Designing a minibinder against a Cardiobacterium acetyltransferase

The surface that this binder covers lies near the N-terminus of a GNAT family N-acetyltransferase from Cardiobacterium. It is mostly helical, with alanines, isoleucine, leucine and proline flanked by charged side chains. Every structure and outcome here is computed, not measured.

The target sequence is: MADLTYRTMTAADILAALALWRSIPGLALDAADEPAALAAFLERNPELSEVALANGNIIATLLCGEDGRRATFYHLAVAEHWRGHGIAHHLLTRAENRLRARGITKMRLLVLGDNALGNAYWPKQGWRQQTELNYYSKSLI

The starting binder, 81 residues long, is: MSRAALELLQFLESAPDYFVRRPDDFEDLLEQQAGNGIGRKLLEIFRRARREGKDKLAAAKVVYFEAFSDPEILEFLRRNR

This is the structural model for those sequences.
Amino acid sequence: MADLTYRTMTAADILAALALWRSIPGLALDAADEPAALAAFLERNPELSEVALANGNIIATLLCGEDGRRATFYHLAVAEHWRGHGIAHHLLTRAENRLRARGITKMRLLVLGDNALGNAYWPKQGWRQQTELNYYSKSLI
Amino acid sequence: MSRAALELLQFLESAPDYFVRRPDDFEDLLEQQAGNGIGRKLLEIFRRARREGKDKLAAAKVVYFEAFSDPEILEFLRRNR
């Protein structure tokens, strides 16, 4: 029986989180995921990001930030062996409770269009796809 | 030295002000990385500075100074850049 624990993510977890993310097919990493950038993100968003551990090893993550208007989730990731155990739900519940305590009333995330598992998962969790919006981005570099 | 050791050193090199300002996070990182020789070495330097009476901020500064002036560490980083 694995010993599952949950806690907020700190900069001490960054290298293990990156190792997990690299192990998940299709999970995109960019400059925002460099270790120093993640440390700055966690400093800007204290006590919102979550990790799950099995026997002391990180097996799931959820990054969360908020700008006073809305929260955004990134990198909800569960190690393949640990999927189907309710871990993602538990991470989300923990983050949602912290967001409510901050007075944040709306959360958002993006799922790649070809991510069949993700696009099936979120509606089952009560999330609504925002089909009336387009997502636009522009690089500042 | 291992890939884990390289990643630890590169992380510390990229965020020195963060870890000096947050020595609890630094100590936690070193404890999580103590399974490799570099992590173990840096954790011992930190704890030695603490036993010598330095506070956590000063101990973190000692680790940074000793790590990034250690000839073996510098050569390891040079070979893997």

At the outset, the binder's first three helices lie over target A11, A12, I14, L15, P35 and A39, with salt bridges to target R22 and E43. Each mutant is made from, and compared with, the best design so far, called the parent. Mutations always refer to the binder.

1. Q: What do M1F, S14A and Q32N do together? A: They are predicted to be beneficial. In helix 3, binder Q32 rests on target A12 and hydrogen-bonds to target D13, whereas the shorter N32 bonds to the backbone of A12. Binder position 1 has no lasting contact, and position 14 only grazes target A36, before and after. The new bond may help, but no mutation is tested alone. This mutant becomes the parent.

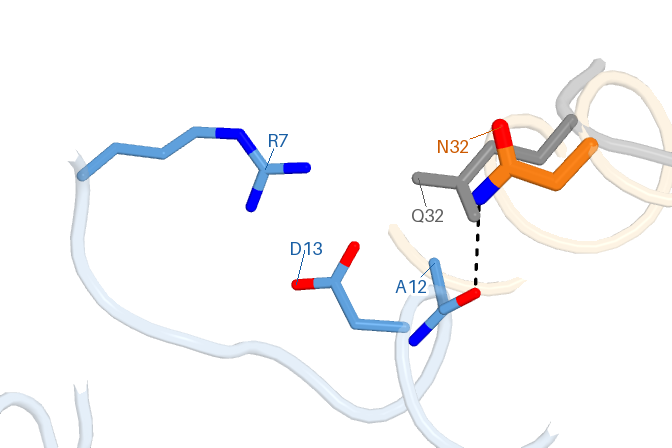
Q32N beside target R7, A12 and D13, with the old side chain gray, the new one orange and target residues blue. These views use one predicted model apiece and draw its polar contacts as dashes; the text follows the consensus of the predictions, so the two can differ.

2. Q: What happens with F11Y, in helix 1? A: The mutation is predicted to be deleterious. Binder F11 nestles against target I14, L15, P35 and A39. Tyrosine keeps the first three and hydrogen-bonds to the backbone of target A11, but loses A39. The bond may not repay the cost of burying a hydroxyl in this nonpolar hollow.

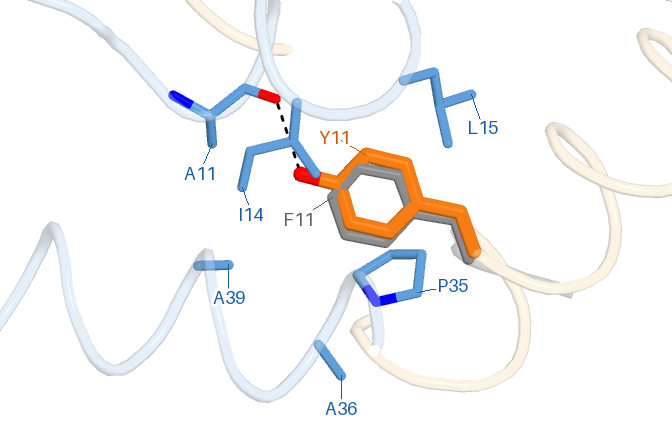
F11Y among target A11, I14, L15, P35 and A39.

3. Q: How does F11E fare? A: It is predicted to be strongly deleterious. The mutant cannot be placed reliably on the target, so its contacts are unknown. Glutamate probably fails to replace the ring's packing and brings a charge to a greasy surface.

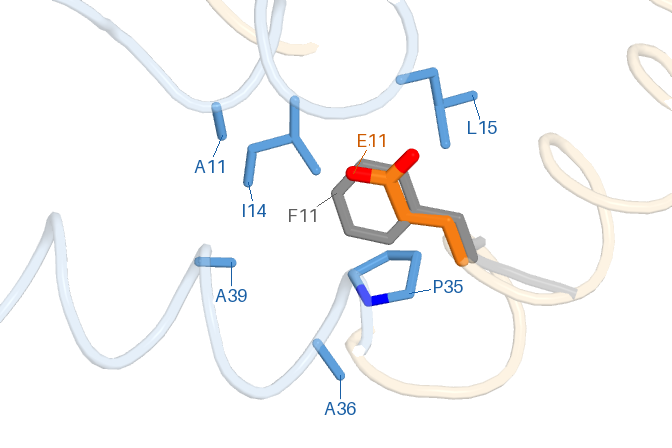
F11E overlaid on the parent's pose, near target I14, L15 and P35.

4. Q: What about R3Q with Y18L? A: The pair is predicted to be strongly deleterious. R3Q removes a positive charge from beside target R22, which should ease repulsion. In helix 2, however, binder Y18 spans target A11, A39 and E43, while leucine reaches only A11. That lost coverage is the likelier cause.

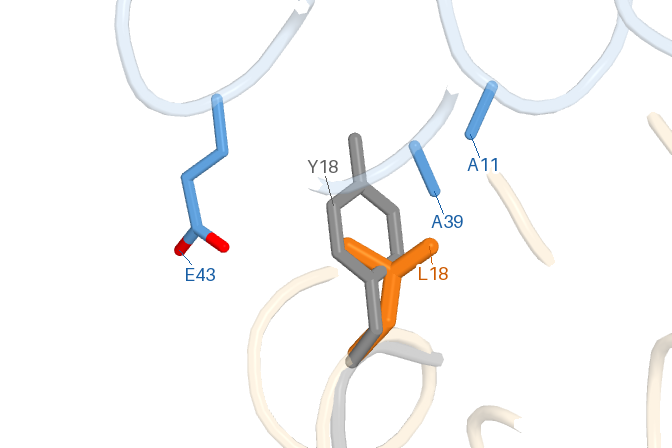
Y18L with target A11, A39 and E43.

5. Q: How do F19M, R22E and D25E affect the design? A: A strongly deleterious effect is predicted, and no dependable pose emerges. In the parent, binder F19 leans on target A11, binder R22 brushes target E43, and binder D25 skims target T10, A11 and A12. Glutamate at 22 could repel E43, though the three effects cannot be separated.

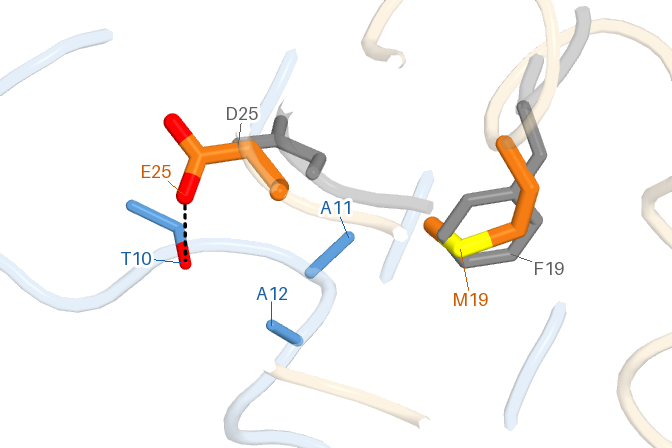
D25E and F19M near target T10, A11 and A12.

6. Q: What does R22N do, in the loop after helix 2? A: It is predicted to be beneficial. Where the parent's arginine hardly meets target E43, asparagine forms a hydrogen bond, perhaps because a short amide suits the gap. Binder A15 also settles against target A36, while binder L8 and Q33 leave target L15. R22N is carried forward.

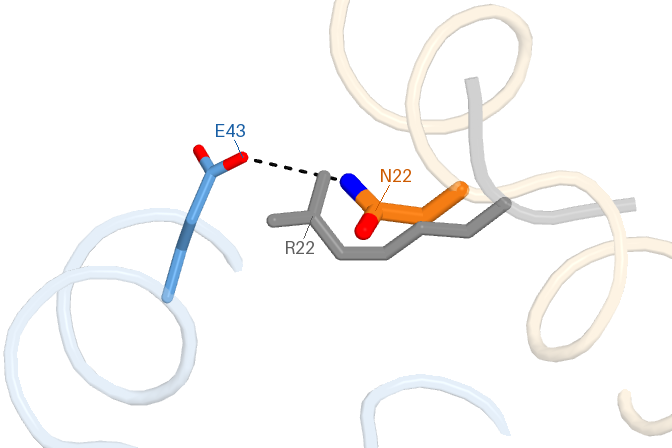
R22N beside target E43.

7. Q: What follows from R3Q, F11Y and Y18L on this parent? A: The combination is predicted to be strongly deleterious. Binder Y11 again trades target A39 for the backbone bond, L18 only grazes the tyrosine's three partners, and position 3 stays clear of the target. Binder L8 and Q33 regain target L15, but the contacts of binder A15 and N22 disappear. Weaker packing at both aromatic positions plausibly dominates.

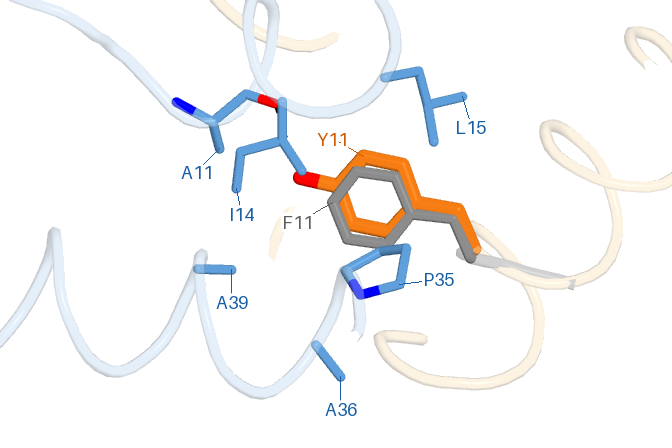
F11Y with target A11, I14, L15, P35 and A39.

8. Q: And R3Q paired with D25I? A: This mutant is predicted to be beneficial. In helix 3, binder D25 only skims the target, whereas isoleucine sits against target A11 and A12, whose methyl groups suit a nonpolar neighbor. Binder L8 and Q33 return to target L15, although binder A15 and F19 lose their packing and N22 its hydrogen bond. Position 3 has no stable contact either way, so D25I is the likelier contributor, though it is not isolated. Both mutations enter the parent.

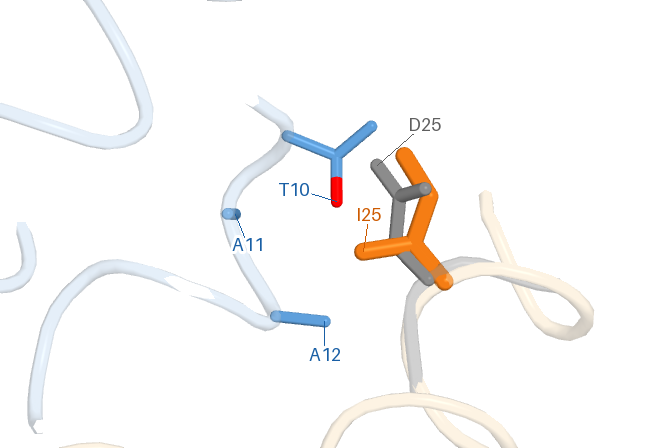
D25I next to target T10, A11 and A12.

9. Q: What comes of F11Y, Y18L and F65R? A: Together they are predicted to be strongly deleterious. Binder Y11 makes its backbone bond but loses target A39, while L18 merely brushes target A11 and A39 and misses E43. Position 65, in helix 5, has no steady contact with either side chain. Thinner packing around A39 may be responsible.

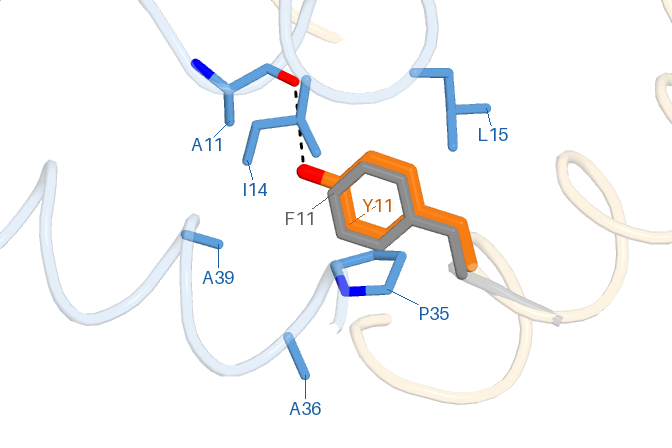
F11Y facing target I14, L15, P35 and A39.

10. Q: How does F11Y alone behave in the present parent? A: Here it is predicted to be strongly deleterious. Tyrosine again bonds to the backbone of target A11 and gives up A39, and binder Q33 slips off target L15. With no other mutation involved, the cost traces to one added hydroxyl.

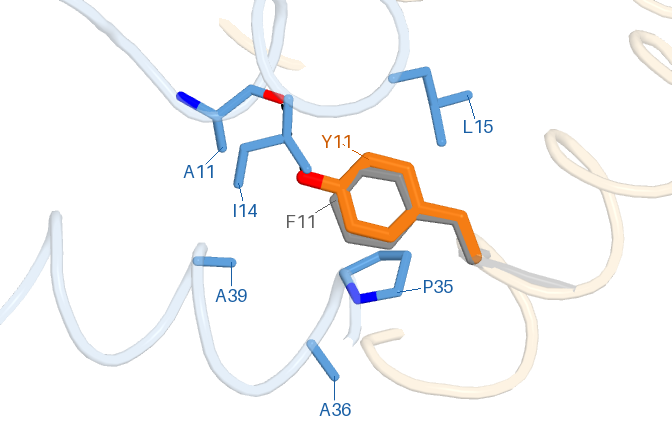
F11Y amid target A11, I14, L15 and P35.

11. Q: What if F11Y comes with L57R and A60V? A: The result is predicted to be strongly deleterious, and the binder's placement becomes uncertain. The parent's L57 and A60, in helix 5, have no regular contact with the target. Changing them might disturb the fold, but F11Y is already costly by itself.

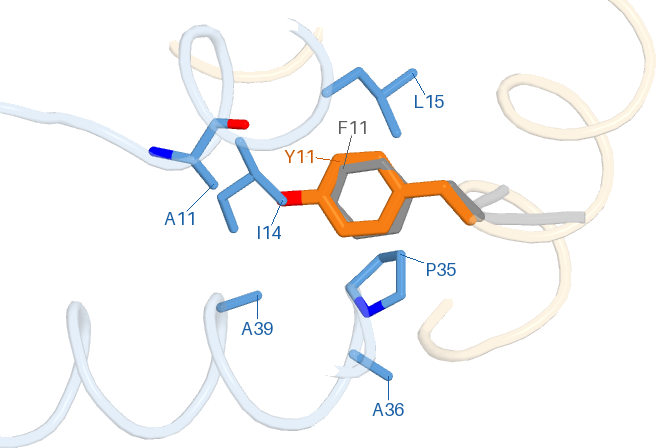
F11Y superimposed on the parent's pose, near target I14, L15 and P35.

12. Q: Where do F11Y, Y18L and K41A lead? A: They are predicted to be deleterious. Binder Y11 loses target A39, L18 keeps only glancing contact with target A11 and A39, and binder R21 loses its salt bridge to target E43. Position 41, in helix 4, remains off the interface. The contacts do not explain why the setback is milder than with F11Y alone.

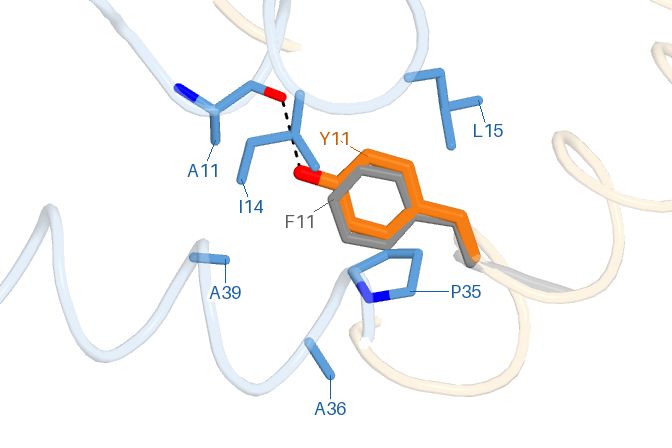
F11Y alongside target A11, I14, L15 and A39.

13. Q: What is the effect of F11Y with G37P? A: A deleterious one is predicted. Binder Y11 repeats its exchange of target A39 for the backbone bond, the probable source of the loss. Neither glycine nor proline at 37, in helix 4, engages the target, so the smaller penalty than for F11Y alone is unexplained.

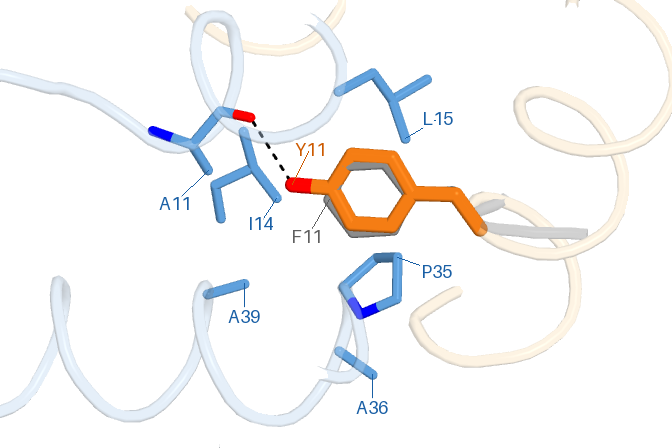
F11Y near target I14, L15, P35 and A36.

14. Q: How about F11Y with F76A? A: This pairing is predicted to be strongly deleterious. Binder Y11 bonds to the target backbone as before, and now both it and binder Y18 lose target A39. Position 76, in helix 6, makes no lasting target contact, and F11Y could account for the outcome without it.

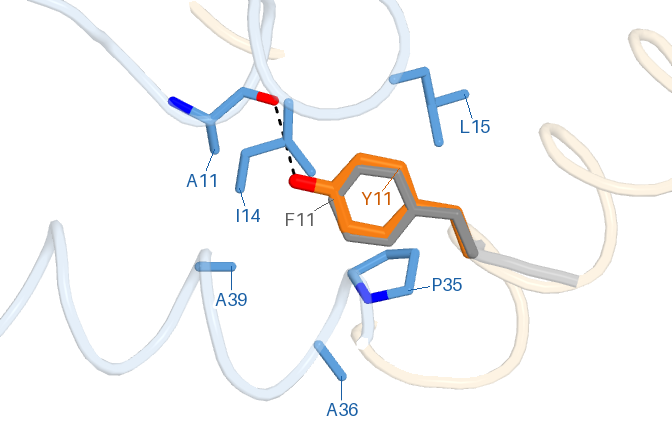
F11Y with target A11, P35, A36 and A39.

15. Q: What do D55S, L57R and S69G change? A: The set is predicted to be neutral. Binder position 55 lies in a loop, and 57 and 69 in helix 5. None holds on to the target before or after, which fits the unchanged outcome. The parent is kept.

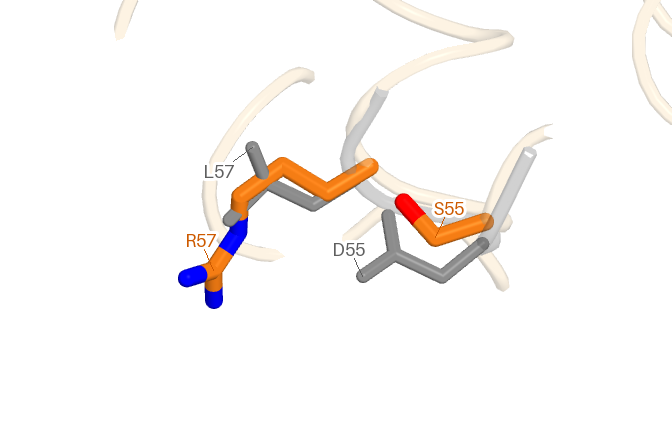
D55S and L57R, with no target residue close enough to draw.

16. Q: What results from F11Y with E31K? A: The two are predicted to be strongly deleterious, leaving no trustworthy pose. The parent's E31, in helix 3, has no steady partner on the target. Reversing its charge may add to the cost of replacing binder F11, but its share is unknown.

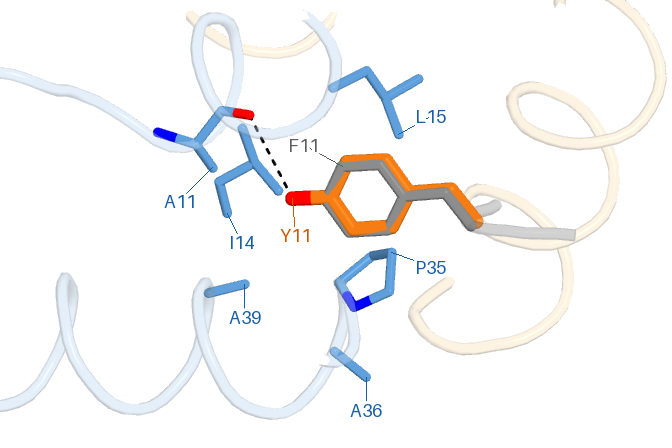
F11Y laid onto the parent's pose, by target I14, L15 and P35.

The best design overall is mutant 8, carrying M1F, R3Q, S14A, R22N, D25I and Q32N. It is predicted to be far better than the start, with a confidently modelled interface.

Its sequence is: FSQAALELLQFLEAAPDYFVRNPDIFEDLLENQAGNGIGRKLLEIFRRARREGKDKLAAAKVVYFEAFSDPEILEFLRRNR

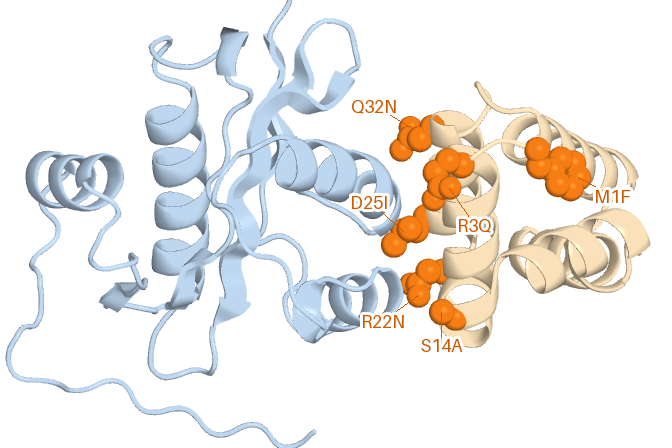
The final complex, with the target pale blue, the binder pale orange and side chains that differ from the start as orange spheres.

For this target, the predictions favor close nonpolar packing with polar contacts around it. Phenylalanine is preferred at binder position 11, against target I14, L15, P35 and A39. Tyrosine at 18 covers target A11, A39 and E43. Binder I25 and L29 supply aliphatic surface for target A12, with I25 also reaching A11, while binder L8 and Q33 cover target L15.

Around these, the best model has salt bridges from binder E7 to target R22 and from binder R21 to target E43, plus a hydrogen bond from binder N32 to the backbone of target A12. Asparagine is favored over arginine at binder position 22, although its bond to target E43 does not persist.

The predictions argue most clearly against tyrosine or glutamate at binder position 11, even when tyrosine adds a hydrogen bond. Leucine at 18 and glutamate at 22 also look best avoided, though both appear only alongside other mutations.